Scientist: The target is ubiquitin-related modifier 1 from leotiomyceta: MSLTIPITVDFSGGLEMLFSNKRRHSLSIPALFTEEKDGKGEGEGEGEEEDKGKPVTIAFLVDYLCKNFMKDPRSDLFVLDGHIRPGILVLINEADWELEGEETYEIQAGDNILFVSTLHGG

The starting minibinder is: NEREEVRRVVREQKELEELYFELIRQTREEIANGSGEDRAELKETLRKILKAFKKLLKIYLEFLEDYERGGGRRALRRFRARRRRFAQ

Here is the predicted structure of the unmutated complex.
Amino acid sequence: MSLTIPITVDFSGGLEMLFSNKRRHSLSIPALFTEEKDGKGEGEGEGEEEDKGKPVTIAFLVDYLCKNFMKDPRSDLFVLDGHIRPGILVLINEADWELEGEETYEIQAGDNILFVSTLHGG
Amino acid sequence: NEREEVRRVVREQKELEELYFELIRQTREEIANGSGEDRAELKETLRKILKAFKKLLKIYLEFLEDYERGGGRRALRRFRARRRRFAQ
Repeated sequence: MSLTIPITVDFSGGLEMLFSNKRRHSLSIPALFTEEKDGKGEGEGEGEEEDKGKPVTIAFLVDYLCKNFMKDPRSDLFVLDGHIRPGILVLINEADWELEGEETYEIQAGDNILFVSTLHGG
Repeated sequence: NEREEVRRVVREQKELEELYFELIRQTREEIANGSGEDRAELKETLRKILKAFKKLLKIYLEFLEDYERGGGRRALRRFRARRRRFAQ
């Protein structure tokens, strides 16, 4: 019942400081998640065809990283109001997440998700 | 000395990352303001920029990993070679 998919998450530009100064994380994340029915039935690519849960997305991953891997209390350098801080670049493999659906992108096994920030005083 | 060389590598990498970040931001703005045909070309341009940027970051991150695990000058030499090949 507990399906997982392997992914790699990379942090750069200073964001790695929030996650134990570790830049590359090899993770096995749930392939599906169940949360309050939110009414978003798209992305029916997989899951076994039936409603055993929704495919995990970048939105899920971001929350997952904050809850399970963020050791630094300065979470607002990464997430604001439940969303990736606007100045952070997110790459899904070689593509800008803005072109792939942003928070709604359904994560695939083998994906590499890169989060980059330029942490400077401006 | 070796530590100073590493600091210079880190600084240079951050400067390059900032330049790429700004280029990407500008390209995104052009896509948002462009017409359908211009947008398609700009999106392809953005994809090429992001591919290059991701490779630049990969080379650097692997260098940092290598160096932190005791690679010393060998890590620096490999990094310089990879950076040079990347520029070609």

All structures and effects of sequence changes here come from computational predictions, not measurements.

What does E68G, in the binder's second helix, do?

Colleague: It ranks worse, so the starting sequence remains the working design. Neither version can be placed reliably on the target, which leaves no contacts to explain the result.

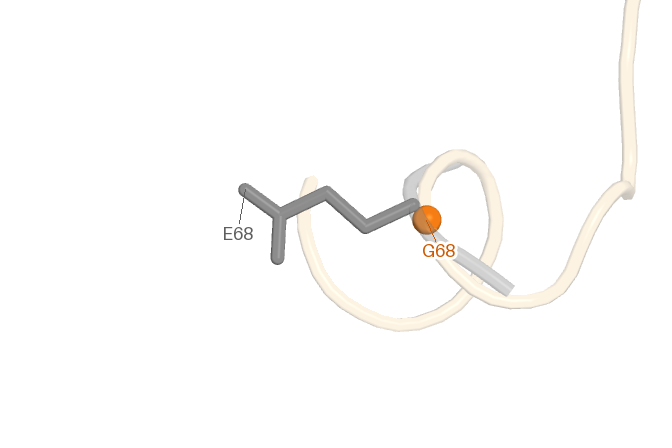
E68G, with the old binder laid onto the new pose, the old side chain gray and the new orange; target residues, blue in close-ups, are too distant to be drawn here. The close-ups each come from a single predicted structure, whose polar contacts are dashed; the text follows the consensus of the predictions, so the two can differ.

Scientist: What about I24T, in the first helix?

Colleague: It comes out behind in the prediction and is dropped. Threonine is smaller and more polar than isoleucine, but the binder's placement is uncertain with either, so the cause is unclear.

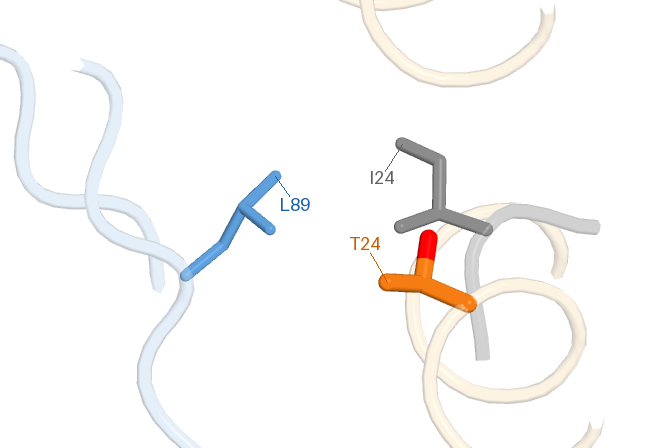
I24T beside target Leu89.

Scientist: And L57I together with K58N, in the second helix?

Colleague: The pair ranks better and becomes the working design. The binder now has a defined pose, with Ile57 resting against target Leu114 and Asn58 hydrogen-bonding to target Arg24. A neutral amide plausibly suits that arginine better than a positive lysine does, though neither change can be credited separately.

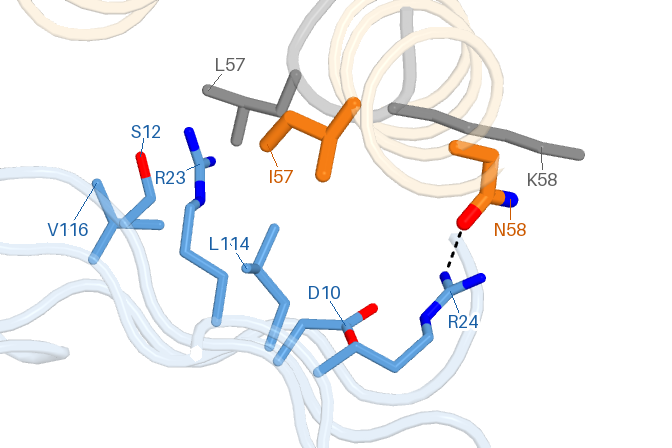
L57I and K58N with nearby target residues, including Arg24 and Leu114.

Scientist: How does E65D, further along that helix, fare?

Colleague: It is predicted to be harmless but brings no gain, so Glu65 stays. The binder's glutamate only grazes target Arg24, and the shorter aspartate has no consistent partner, so little seems to be at stake.

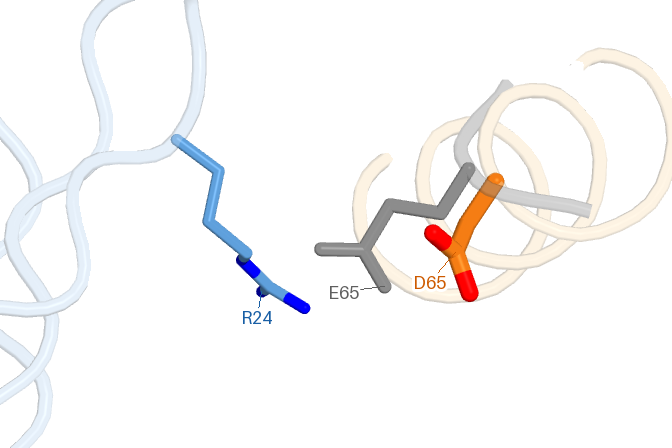
E65D near target Arg24.

Scientist: What happens with F21G, in the first helix?

Colleague: It underperforms badly in silico and is discarded. Binder Phe21 lies against Leu89, Val116 and Thr118 of the target, and with glycine there is no reliable pose. The ring probably supplies important packing on this largely nonpolar patch, and glycine may also loosen the helix.

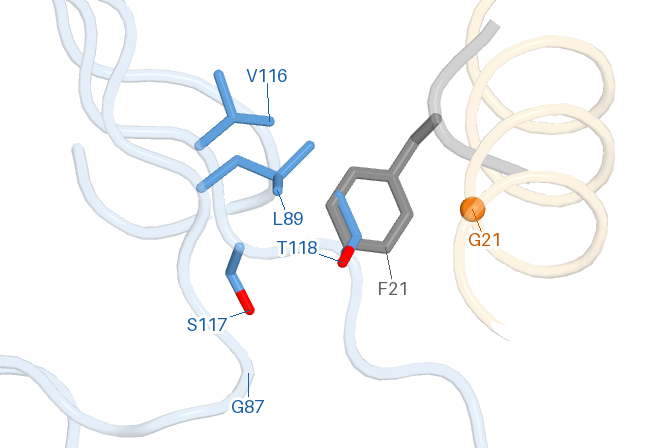
F21G facing target Leu89, Val116 and Thr118.

Scientist: And F21Y at the same position?

Colleague: That is expected to enhance affinity, and it is kept. Tyr21 preserves the ring's contacts and adds a hydrogen bond to the backbone of target Gly87. Elsewhere, binder Lys54 gains contact with target Glu94, so the benefit need not come from the new hydrogen bond itself.

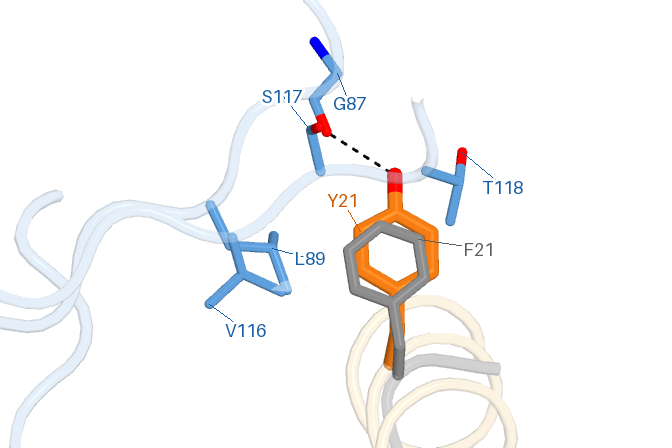
F21Y with target Gly87, Leu89, Val116 and Thr118.

Scientist: What do E18R and L61K do together, one on each helix?

Colleague: They rank far worse, and neither is retained. In the working design, Glu18 just brushes target His120, while Leu61 sits against target Asp10, Arg23 and Arg24. The variant cannot be placed with confidence. Lysine beside those arginines may be repelled, but the charge reversal at position 18 could also contribute.

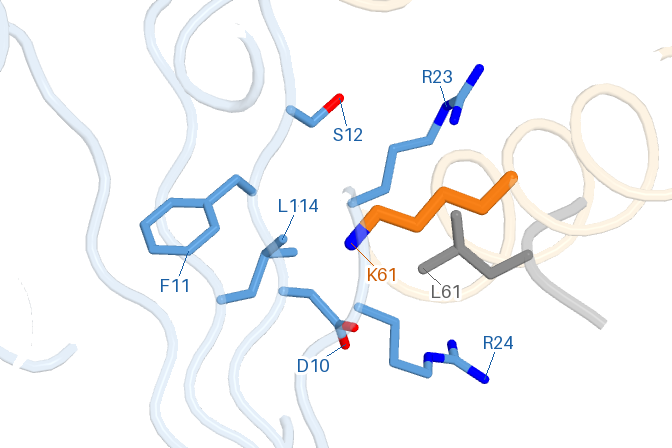
L61K near target Asp10, Arg23 and Arg24.

Scientist: How about Y21K with N58E?

Colleague: This variant falls far behind in the prediction and is set aside. It removes the binder's ring from target Leu89, Val116 and Thr118, along with the bond to Gly87, and replaces the amide that bonds to target Arg24. No dependable pose remains. Losing the ring could be enough, judging by F21G, but the effects are not separated.

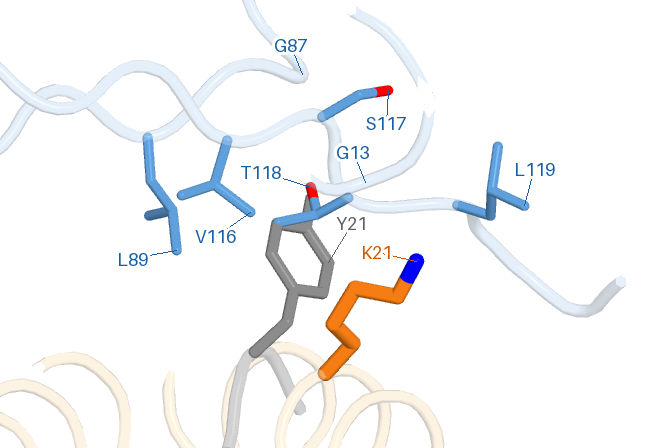
Y21K among target Gly87, Leu89, Val116 and Thr118.

Scientist: What about K54R and Y60W, both in the second helix?

Colleague: Together they are expected to reduce affinity, so the working design stands. Binder Lys54 lies along target Leu91, Asn93 and Glu94, hydrogen-bonding to Asn112 and the Asn93 backbone. Arginine still bonds to both asparagines, meets target Leu114 and forms a salt bridge with Asp10, but it also approaches the target's positive Arg24, which may offset those gains. Binder position 60 only skims target Arg23 with either ring, yet tryptophan could share the blame.

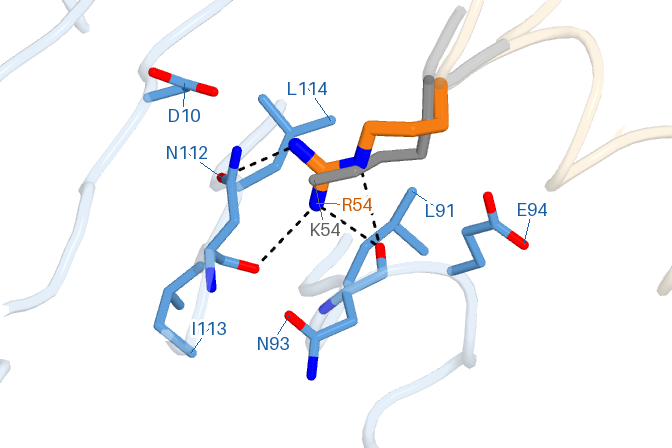
K54R with target Asp10, Asn93, Asn112 and Leu114.

Scientist: And K54S combined with I57Q?

Colleague: That ranks much worse and is rejected. Binder Ser54 touches target Glu94 but lacks the lysine's hydrogen bonds and its contact with Leu91. Binder Gln57 trades packing against target Leu114 for hydrogen bonds to Ser12 and Arg23. The new polar contacts apparently cannot replace what the pair gives up.

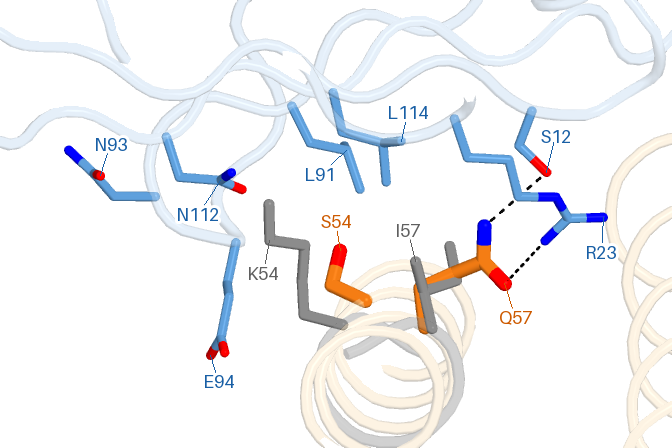
K54S and I57Q with target Ser12, Arg23, Glu94 and Leu114.

Scientist: What does N58Q do alone?

Colleague: It is predicted to be very harmful, so Asn58 stays. The binder's asparagine hydrogen-bonds to target Arg24, whereas glutamine leaves the whole pose uncertain. Both carry an amide and glutamine is just one methylene longer, which suggests that reach and geometry matter here.

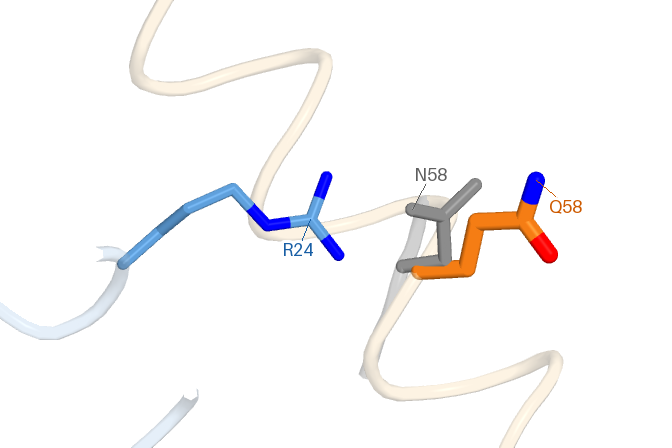
N58Q beside target Arg24.

Scientist: How does L50T, earlier in the second helix, turn out?

Colleague: It outperforms the working design in silico and is carried forward. Binder Leu50 contacts target Leu91 and Asp96. Threonine keeps the Leu91 contact and adds a hydrogen bond to the backbone of target Glu94, so its mixed character may suit this boundary between a nonpolar side chain and a polar loop. Binder Arg47 also gains contact with target Leu99, while binder Lys54 stops packing against Glu94.

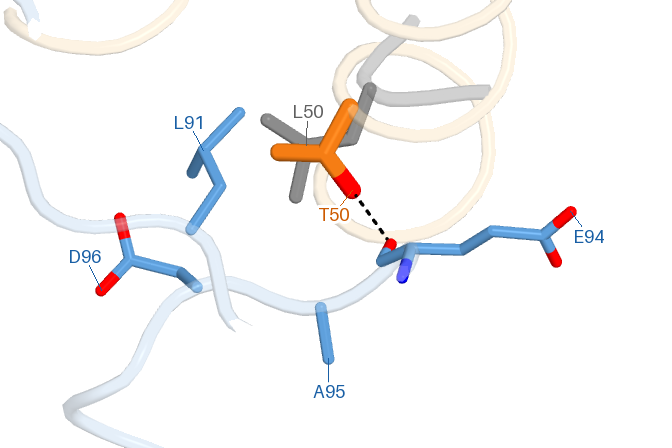
L50T with target Leu91, Glu94, Ala95 and Asp96.

Scientist: And K43I, toward the start of that helix?

Colleague: It comes out ahead in the prediction and joins the working design. Both side chains lean on target Leu99, so the contacts alone do not explain the gain. A reasonable inference is that nonpolar isoleucine makes a better neighbor for leucine than charged lysine does.

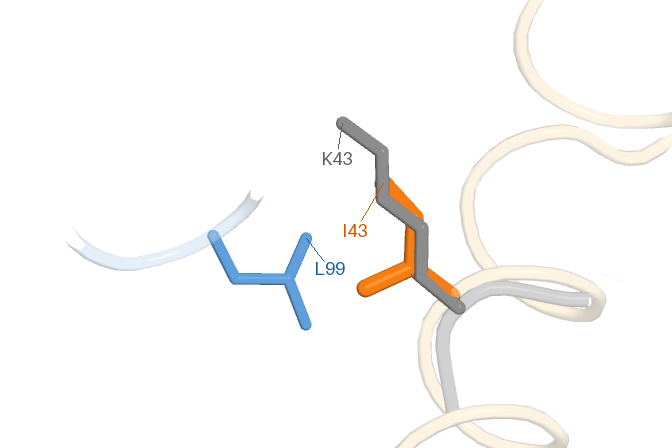
K43I beside target Leu99.

Scientist: What happens if Y21F restores the original ring now?

Colleague: It ranks about the same, and Tyr21 is retained. Either ring covers target Leu89, Val116, Ser117 and Thr118, though phenylalanine cannot hydrogen-bond to Gly87. Other contacts shift: binder Arg47 gains a salt bridge to target Glu100, for example, while binder Glu17 loses one to target Arg23. The ring seems to be the main requirement, with the hydroxyl's value depending on the surrounding sequence.

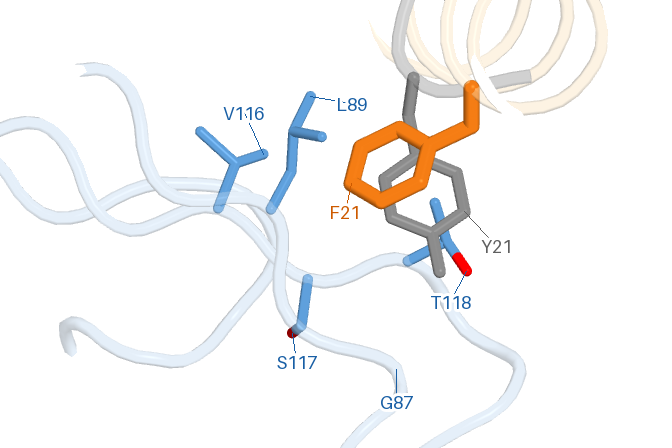
Y21F with target Gly87, Leu89, Val116, Ser117 and Thr118.

Scientist: What does E65D do in the present working design?

Colleague: Here it underperforms in silico and is left out. Neither acid makes a lasting target contact, but binder Glu17 loses its salt bridge to target Arg23, and binder Lys54 loses contact with target Leu114. The cost may therefore be indirect.

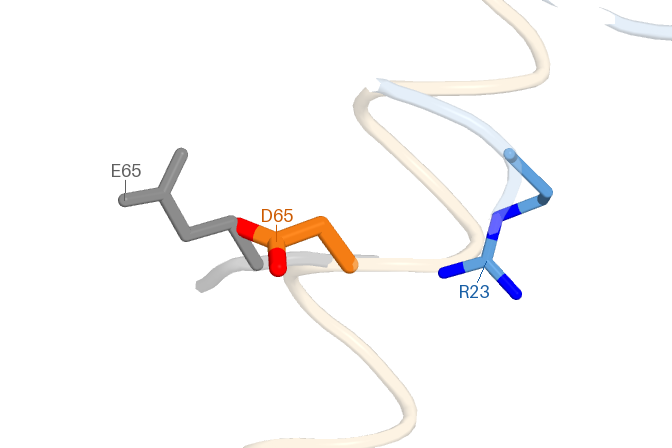
E65D near target Arg23.

Scientist: How about L61F?

Colleague: The prediction puts it behind, so Leu61 remains. Leucine rests against target Arg23 and Arg24, while phenylalanine meets Asp10 and Arg23. Among other shifts, binder Lys54 pairs with target Asp10 but nears the like-charged Arg24, and binder Tyr21 loses contact with target Val116. The bulkier side chain may be nudging the wider interface out of a better fit.

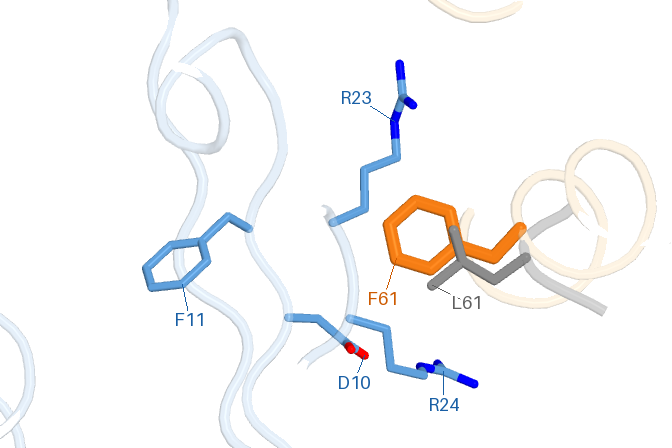
L61F with target Asp10, Phe11, Arg23 and Arg24.

Scientist: What about E17K in the first helix, with I57T in the second?

Colleague: That combination is expected to reduce affinity sharply and is not kept. Binder Glu17 hydrogen-bonds to target Ser12 and pairs with Arg23, while binder Ile57 lightly touches both of those and target Leu114. The variant has no trustworthy pose. Repulsion between lysine and Arg23 is plausible, although threonine's lower hydrophobicity could matter too.

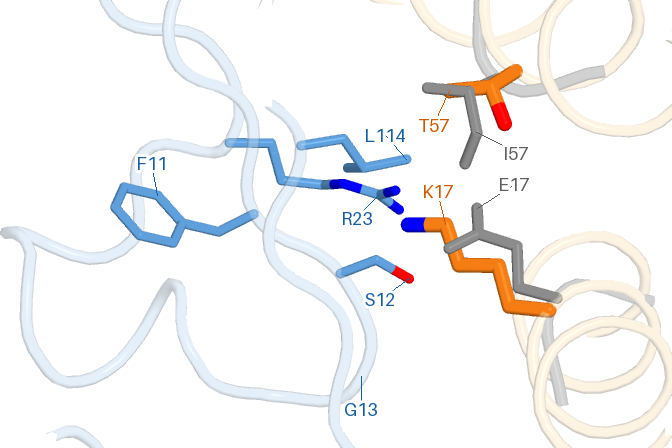
E17K and I57T, with the variant laid onto the earlier design's pose, near target Ser12, Arg23 and Leu114.

Scientist: And N58T?

Colleague: It ranks far worse, leaving Asn58 in place. Threonine loses the hydrogen bond to target Arg24 and finds no stable replacement. Binder Phe53 also loses its packing against target Leu114, as does binder Lys54 against target Leu91 and Asn93. Taken with N58Q, this suggests that the site needs asparagine's particular shape as well as its polarity.

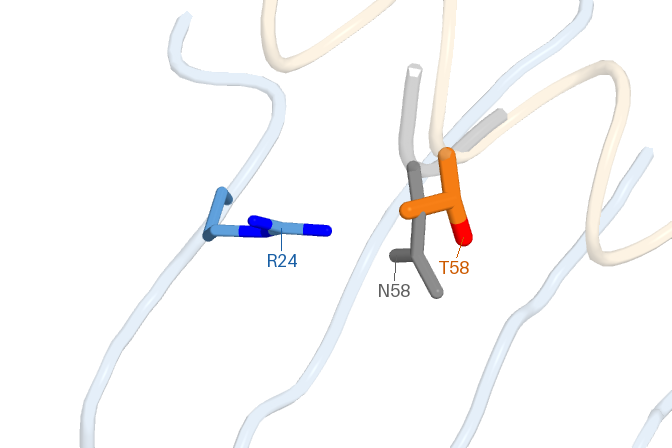
N58T beside target Arg24.

Scientist: What comes of pairing E17D with E65D?

Colleague: The pair is predicted to be helpful and becomes the working design. Binder Asp17 gives up the glutamate's bonds to target Ser12 and Arg23 and settles against Val116. Binder position 65, previously without a partner, now forms the salt bridge to Arg23. Binder Glu18 gains contact with target Thr118 and binder Arg47 pairs with target Glu100, while the losses include Tyr21's bond to target Gly87. E65D alone ranks worse in the same background, so E17D appears necessary for this gain, but whether it would help alone is unknown.

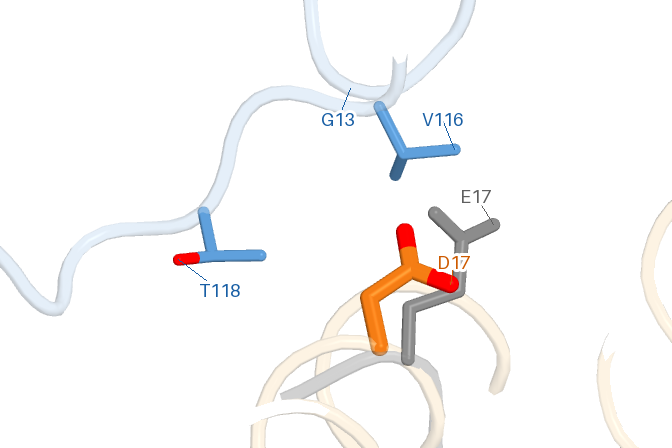
E17D, with the old binder laid onto the new pose, near target Gly13, Val116 and Thr118.

Scientist: Which design is best overall?

Colleague: That one, which ranks far better than the start and has a confidently predicted interface. It carries E17D, F21Y, K43I, L50T, L57I, K58N and E65D: NEREEVRRVVREQKELDELYYELIRQTREEIANGSGEDRAELIETLRKITKAFKKLINIYLEFLDDYERGGGRRALRRFRARRRRFAQ

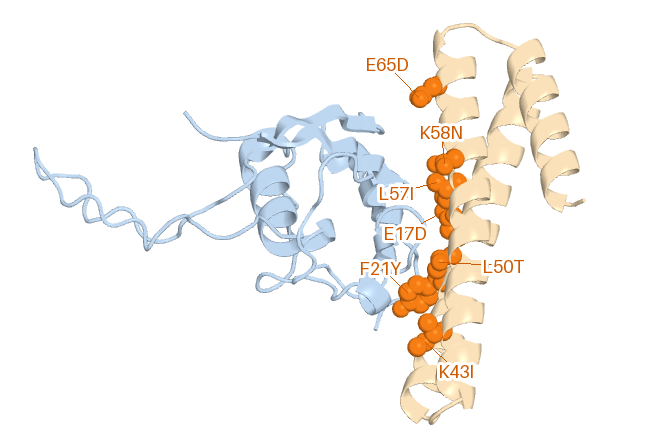
The whole final complex, with the target pale blue, the binder pale orange and side chains that differ from the start as orange spheres.

Scientist: So what does this target want from a binder?

Colleague: The predictions favor nonpolar packing on the target's strands, with polar partners around it. Binder position 21 calls for an aromatic ring, tyrosine or phenylalanine, over target Leu89 and Thr118. Along the second helix, they favor isoleucine at 43 against target Leu99, and threonine at 50 bonding to the backbone of target Glu94. Binder Lys54 reaches target Asn93 and Asn112, and binder Ile57 meets target Leu114, though the evidence for both comes from paired changes.

Asparagine is preferred at 58, even though its bond to target Arg24 is not among the final model's contacts. At the edges of that model, charges are complementary: binder Arg28 pairs with target Asp96 and Glu98, binder Arg47 with target Glu100, and binder Asp65 and Glu68 with target Arg23.

The predictions argue against removing the ring at 21, putting glutamine or threonine at 58, or placing phenylalanine at 61. More tentatively, they also disfavor adding positive charge near the target's Arg23 and Arg24.